Student: The site on our target, a CdiI immunity protein domain-containing protein from an unclassified Pseudomonas, mixes greasy side chains with lysine, arginine and acidic groups. How can a nanobody cover the hydrocarbon while satisfying the polar atoms beside it?

The target sequence: MLLADECLKRFVLWLVSLPFLSAEVLEDSLQDLGGMDGIIENSYYISAYESLGRALVQENSFQSILEFFRVFKLELSVCPEHLYYFVESIVDWSLARGDQLEELISVAPENYKIFLHRRFSPR

The starting nanobody: QVQLVESGGGLVQAGGSLRLSCGASGTSVEDAAVGWYRQASGKQRELVASILSEGLTYYADSVKGRFTISRDNAKNTVYLQMNSLKPEDTAVYYCKAIELEGSRILFYWGQGTQVTVSS

In silico complex, binder last:
Amino acid sequence: MLLADECLKRFVLWLVSLPFLSAEVLEDSLQDLGGMDGIIENSYYISAYESLGRALVQENSFQSILEFFRVFKLELSVCPEHLYYFVESIVDWSLARGDQLEELISVAPENYKIFLHRRFSPR
Amino acid sequence: QVQLVESGGGLVQAGGSLRLSCGASGTSVEDAAVGWYRQASGKQRELVASILSEGLTYYADSVKGRFTISRDNAKNTVYLQMNSLKPEDTAVYYCKAIELEGSRILFYWGQGTQVTVSS
Repeated sequence: MLLADECLKRFVLWLVSLPFLSAEVLEDSLQDLGGMDGIIENSYYISAYESLGRALVQENSFQSILEFFRVFKLELSVCPEHLYYFVESIVDWSLARGDQLEELISVAPENYKIFLHRRFSPR
Repeated sequence: QVQLVESGGGLVQAGGSLRLSCGASGTSVEDAAVGWYRQASGKQRELVASILSEGLTYYADSVKGRFTISRDNAKNTVYLQMNSLKPEDTAVYYCKAIELEGSRILFYWGQGTQVTVSS
């Protein structure tokens, strides 16, 4: 079992290793929380994952977000409960800019489909 | 001082195999995300595969099922096993390490190793 700071550090490294978010933008998205050091010191973990989700949407077209969901594997995460805040943030910001929830659901792995239906089901 | 040294490139016939190695010093591959990138002549450098841990890997669609990335923490080395090679895989292959130092994300690149696949 990893501690919350270890989980966030590993997630940040994993996220930057993918072609969807640059390190520079990621660092900027966490700056208002005091960066990694401030987040760890103040336990701002939920806010950090939410900020990363917002940054991903702001830096990517809807098509790129769909591609991200195809490669994002929740079951491989060491801290899956925190990653749901990241996913919630992606969906919230995507919907705010007019993206379609049903298209997001259609490409998500089964774990995300169940989560998205429970949180965002229109009916 | 972080250094990454790639090795294992060379000339190989289509359908053949090569194993690339990325030996690291001054950092631990266990604590880093490590990726392999390639750059064909006249094209942009593209991500081929990355590894953070045994279960956290990524592969570009063009190499899925043919390439395998792995890590040996005792040797502080990351490998790219390339099977069923095609002429389209011809490129300079680069190793990249990504680590956190405090709040800063730091990148380190190797010098590259040439892979040439002939028909």

Tutor: We can follow that swap by swap, numbering each chain sequentially, without an antibody scheme. All structures and outcomes here come from computer prediction, and none is measured.

At the start, the binder's CDR3 loop lies across the target's L13, V16 and A23 and reaches M36 and D37. CDR2 meets the target's R10, W14 and L18. Each candidate is compared with the baseline, the best design so far.

Student: What happens with L56Y in CDR2 and I105H in CDR3?

Tutor: Predicted binding is much weaker, and no reliable pose emerges. In the baseline, binder L56 touches target L76, while binder I105 rests against V12, V16, A23 and E27 and hydrogen-bonds to E27 through its backbone. A polar imidazole may suit that mostly greasy patch poorly, but either swap could be responsible.

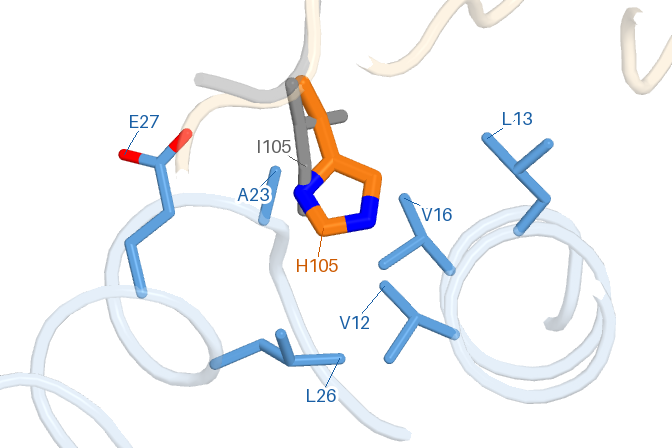
I105H, laid onto the earlier pose near V12, V16, A23 and E27, with the old side chain gray, the new one orange and target residues blue. Only one of the repeated predictions is pictured each time, with dashes for its possible hydrogen bonds; the text counts only contacts that most of the models share.

Student: How about E99M with S103L, both in CDR3?

Tutor: The modelled interface deteriorates sharply, leaving no trustworthy placement. Binder E99 only grazes target L13, whereas S103 sits against G35 and hydrogen-bonds to the backbone of M36 and D37. Leucine has no hydroxyl to offer there, though this pair cannot separate the two effects.

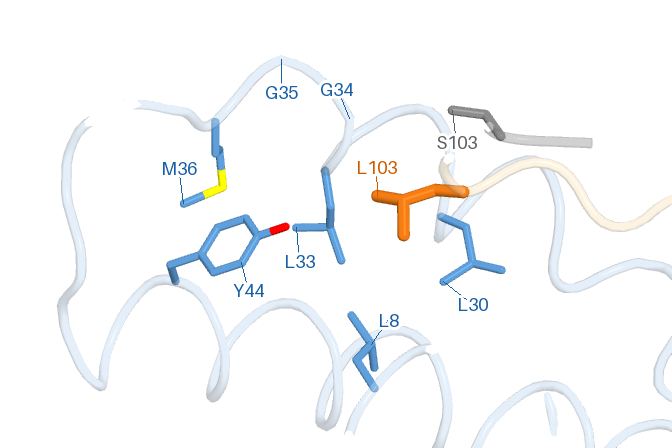
S103L, with target residues including L33, G34, G35 and M36.

Student: And S103L alone?

Tutor: Predicted binding is again greatly reduced, with no dependable pose, so this swap suffices without E99M. I infer that a small polar side chain fits against the target's backbone in a way that leucine cannot.

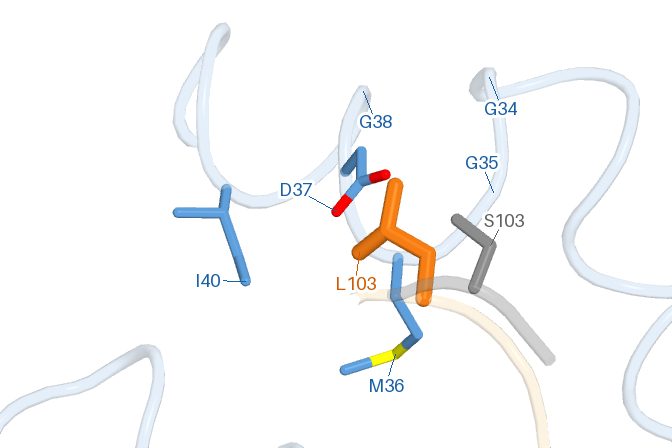
S103L, laid onto the earlier pose beside target G35, M36 and D37.

Student: What does L52V do in CDR2?

Tutor: The modelled interface improves. Leucine touches the target's R10, L13 and W14; valine keeps L13 and W14 and gives up R10. Elsewhere, binder I105 loses its contact with V12. Fewer contacts do not explain a gain, although a shorter hydrophobic side chain may settle more easily here. L52V joins the baseline.

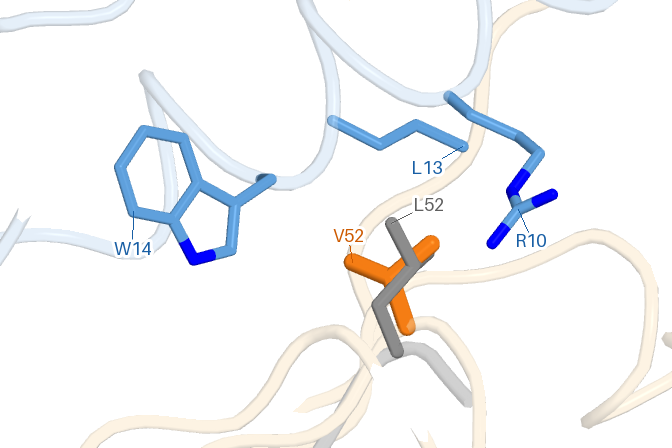
L52V beside target R10, L13 and W14.

Student: Suppose we add A33I in CDR1 together with L56F.

Tutor: Predicted binding becomes far weaker, and the nanobody cannot be placed with confidence. Binder A33 lies against target L13, and L56 against L76. Both replacements are hydrophobic but larger, so crowding is plausible at either position.

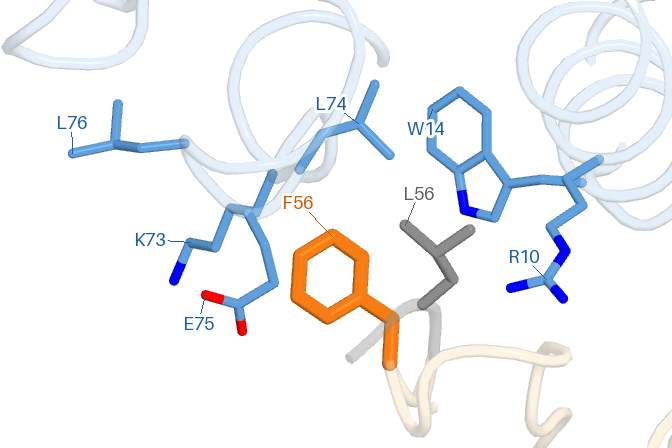
L56F, with target residues including W14, L74 and L76.

Student: What about an aromatic ring in CDR3, with S103F?

Tutor: Predicted binding is heavily reduced. Phenylalanine reaches the target's K9, M36, D37 and I40, but serine's hydrogen bonds to the backbone are gone. Touching more residues apparently does not repay that loss.

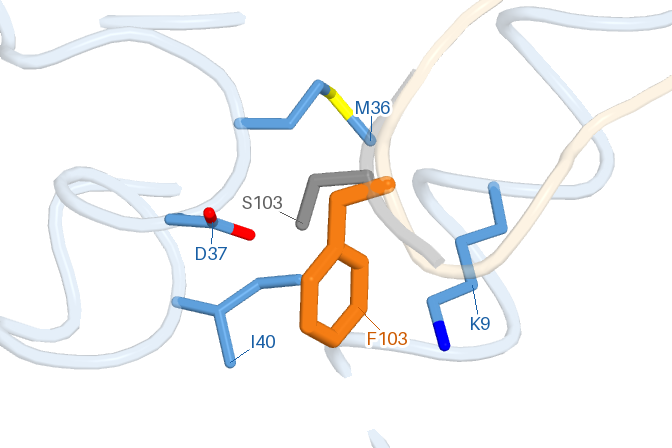
S103F near target K9, M36, D37 and I40, with the old binder laid onto the new pose.

Student: How does V52I with L100V fare?

Tutor: The modelled interface deteriorates. Binder I52 touches L13 and W14 just as valine does. In CDR3, L100 contacts the target's K9 and L13, but the shorter valine reaches only L13. Binder I105 regains V12, while S103 loses its hydrogen bond to M36. The lost contacts may matter, but neither swap is isolated.

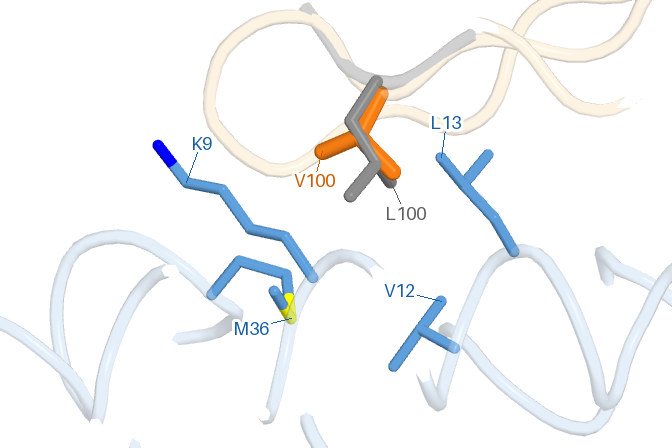
L100V, with target K9, V12, L13 and M36.

Student: What comes of S50A in CDR2 plus I105P?

Tutor: Predicted binding is much weaker, with no credible pose. Alanine removes the hydroxyl of binder S50, which hydrogen-bonds to target S17. Proline restricts the loop and lacks an amide hydrogen, so it could disrupt the backbone bond from I105 to E27, along with the packing on V16 and A23. Either change might account for the result.

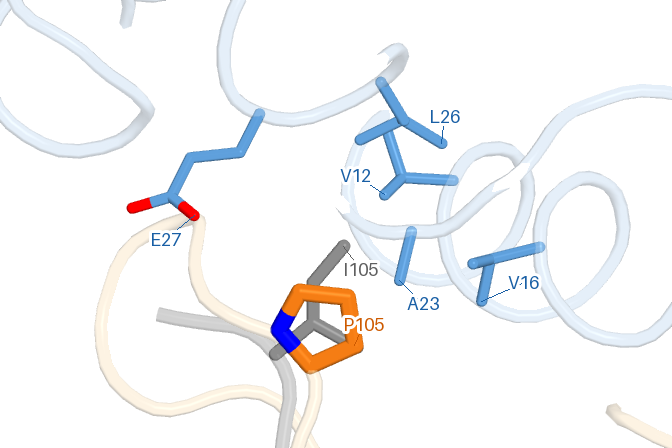
I105P, with target residues including V16, A23 and E27.

Student: And A33M combined with S103W?

Tutor: The modelled interface deteriorates severely, and the pose is uncertain. Methionine needs more room than alanine beside target L13, and tryptophan puts a double ring where serine meets the backbone of M36 and D37. This fits the other results at position 103, but tells us little about methionine.

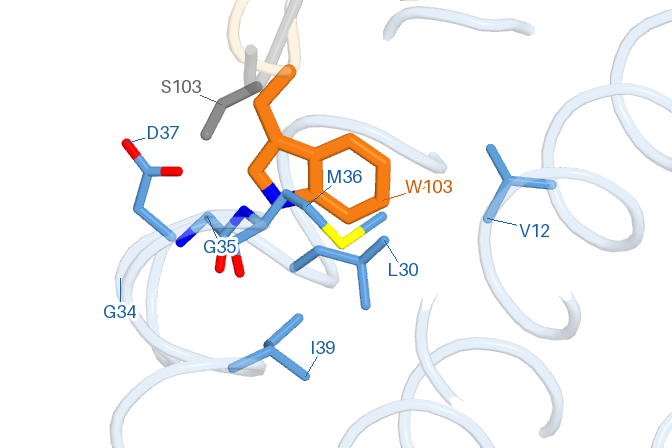
S103W, with target residues including G35, M36 and D37.

Student: What if CDR3 takes L100P and F107I?

Tutor: Predicted binding is far weaker, again without a reliable arrangement. In the baseline, binder L100 covers the target's K9 and L13, and F107 rests on A23. Proline may reshape the loop, and isoleucine lacks the ring's broad face. We cannot divide the blame between them.

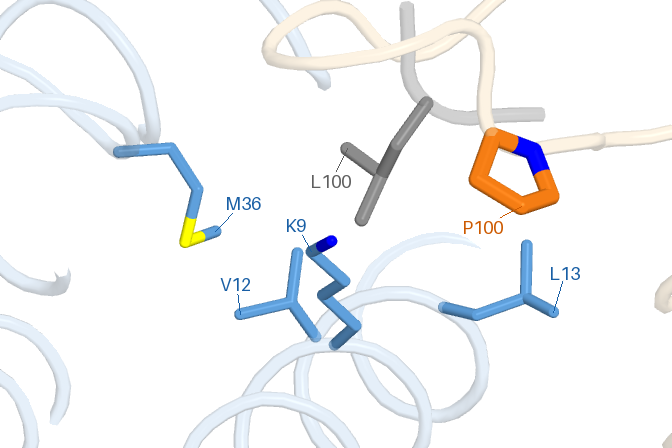
L100P, with target K9, V12, L13 and M36.

Student: Does S103I behave differently from leucine?

Tutor: Predicted binding is greatly reduced here too. Isoleucine has a modelled pose against the target's G35 and D37, but makes neither of serine's hydrogen bonds. Hydrocarbon seems a poor partner for these backbone groups, wherever it branches.

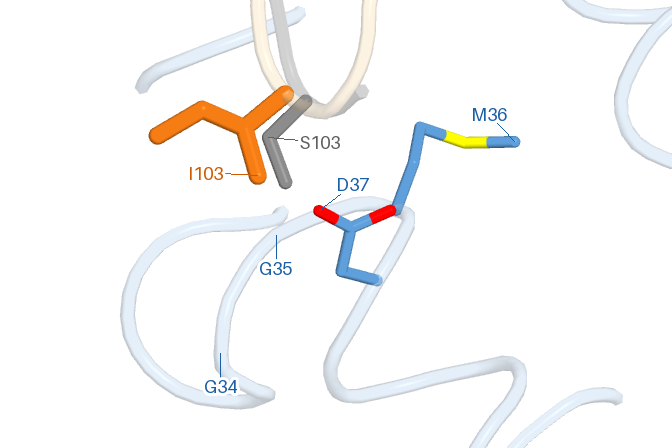
S103I beside target G35, M36 and D37.

Student: With the target's R10 nearby, what does V52D do?

Tutor: The modelled interface deteriorates drastically, and no convincing pose remains. Binder V52 lies against L13 and W14. Aspartate is similar in size, but putting a carboxylate against those hydrophobic side chains probably costs more in lost water contacts than the arginine can repay.

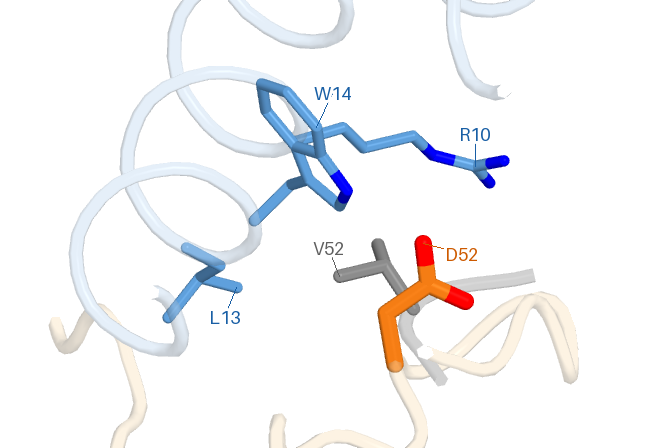
V52D beside target R10, L13 and W14.

Student: What about a positive charge near target D37, with S103R?

Tutor: Predicted binding is weaker, though less so than with the hydrophobic replacements. Arginine forms no salt bridge with D37 and only brushes E27. Serine's hydrogen bonds disappear, and binder I98 loses contact with target L13. The long side chain seems to turn away from the spot serine fills.

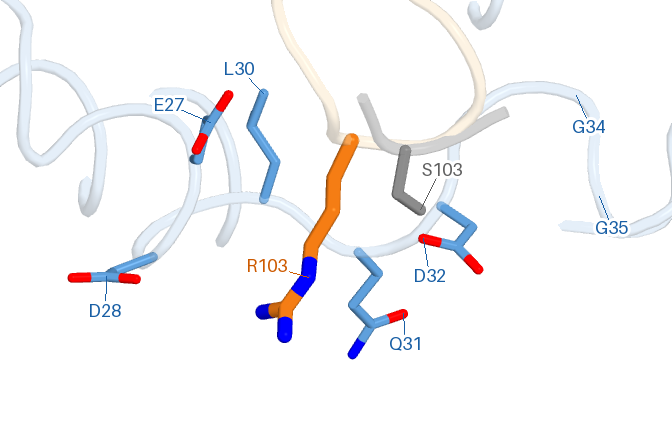
S103R, with target residues including E27, D28, Q31 and G35.

Student: And S103H?

Tutor: Predicted binding is reduced, also by less than with the hydrophobic swaps. Histidine touches the target's M36 and D37 and hydrogen-bonds to D37, but the bond to M36 is lost. Polarity may preserve part of serine's role, while the ring fits less well.

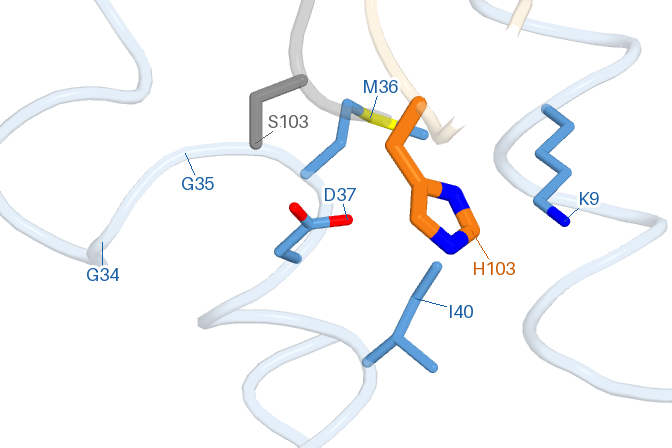
S103H, with target residues including K9, M36, D37 and I40.

Student: How do the CDR3 neighbors R104N and I105M work together?

Tutor: The modelled interface deteriorates greatly, with no pose to rely on. Binder R104 has only a glancing contact with target E27, while I105 packs against V16, A23 and E27. Flexible methionine may fill that space less well than branched isoleucine, but removing a positive charge near E27 could also matter.

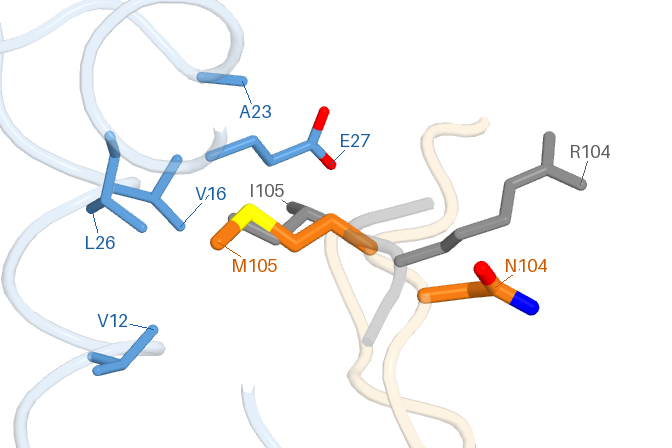
I105M and R104N, with target residues including V16, A23 and E27.

Student: What does A33V do on its own?

Tutor: Predicted binding is weaker. Valine still touches target L13, as alanine does, but binder V52 loses L13 and binder S50 loses its hydrogen bond to S17. The extra methyl groups probably displace neighboring contacts, which is consistent with the paired candidates carrying isoleucine or methionine here.

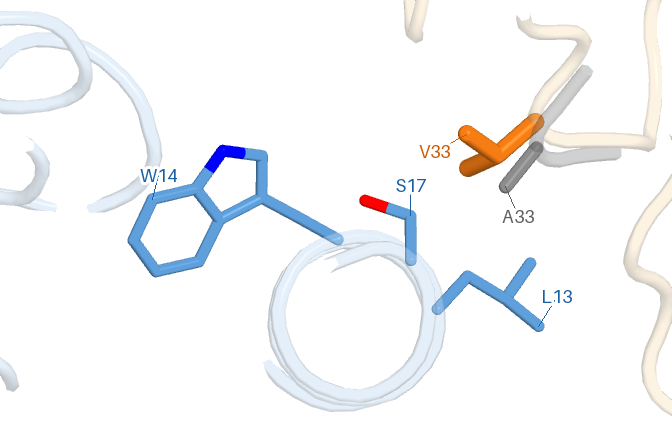
A33V beside target L13, W14 and S17.

Student: And S53Y in CDR2 with G102R in CDR3?

Tutor: Predicted binding is improved, and both swaps enter the baseline. Binder S53 scarcely reaches target R10, whereas tyrosine packs against R10 and W14 and hydrogen-bonds to the backbone of R10 and F11. Binder G102 skims M36 and D37, and arginine merely skims K9.

Elsewhere, binder L47 gains target P19, and S50 now packs against S17 and bonds to its backbone instead. Binder V52 lets go of W14, and I98 of S17. The contacts suggest tyrosine contributes more, but no candidate separates the pair.

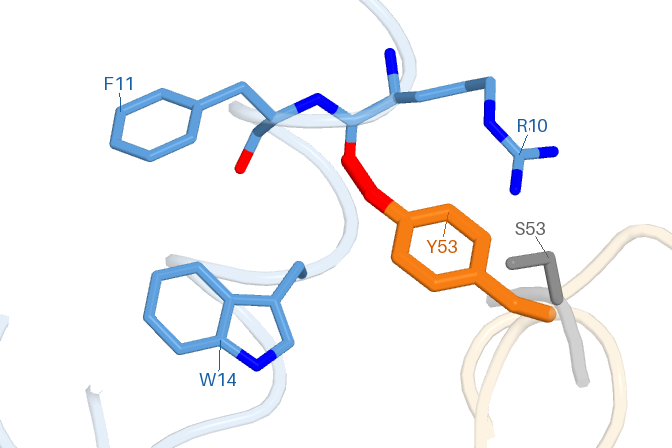
S53Y beside target R10, F11 and W14.

Student: Which design comes out best overall?

Tutor: The one carrying L52V, S53Y and G102R. Its predicted binding is much stronger than the starting nanobody's, although confidence in the modelled interface is only moderate.

Its sequence is: QVQLVESGGGLVQAGGSLRLSCGASGTSVEDAAVGWYRQASGKQRELVASIVYEGLTYYADSVKGRFTISRDNAKNTVYLQMNSLKPEDTAVYYCKAIELERSRILFYWGQGTQVTVSS

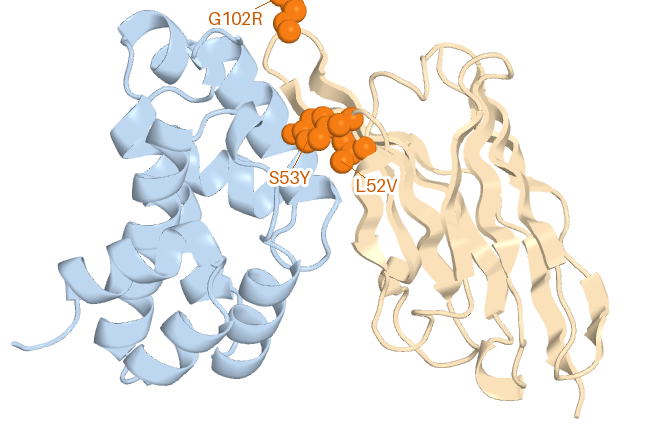
The whole final complex, with the target pale blue, the binder pale orange and side chains that differ from the start as orange spheres.

Student: So what does this target want from a binder?

Tutor: The predictions favor compact hydrophobic side chains around the target's L13: alanine at binder position 33 and valine at 52, alongside I98. They favor serine at 103, beside the target's M36 and D37. With support only from paired swaps, they also favor Y53 against R10 and W14, S50 at S17, L100 at K9, and I105 on V12, A23 and E27.

In the final model, binder L47 and Y58 cover the target's L18 and P19, and binder E54 forms a salt bridge with R10. Binder D61 sits near target E67, a possible repulsion. None of those four is tested by a swap.

The predictions argue against extra bulk at 33, a negative charge at 52 and larger side chains at 103, especially hydrophobic ones, with a more tentative warning against proline at 100 or 105. They favor covering the greasy surface without crowding it, while keeping hydrogen-bond partners for the target's exposed backbone.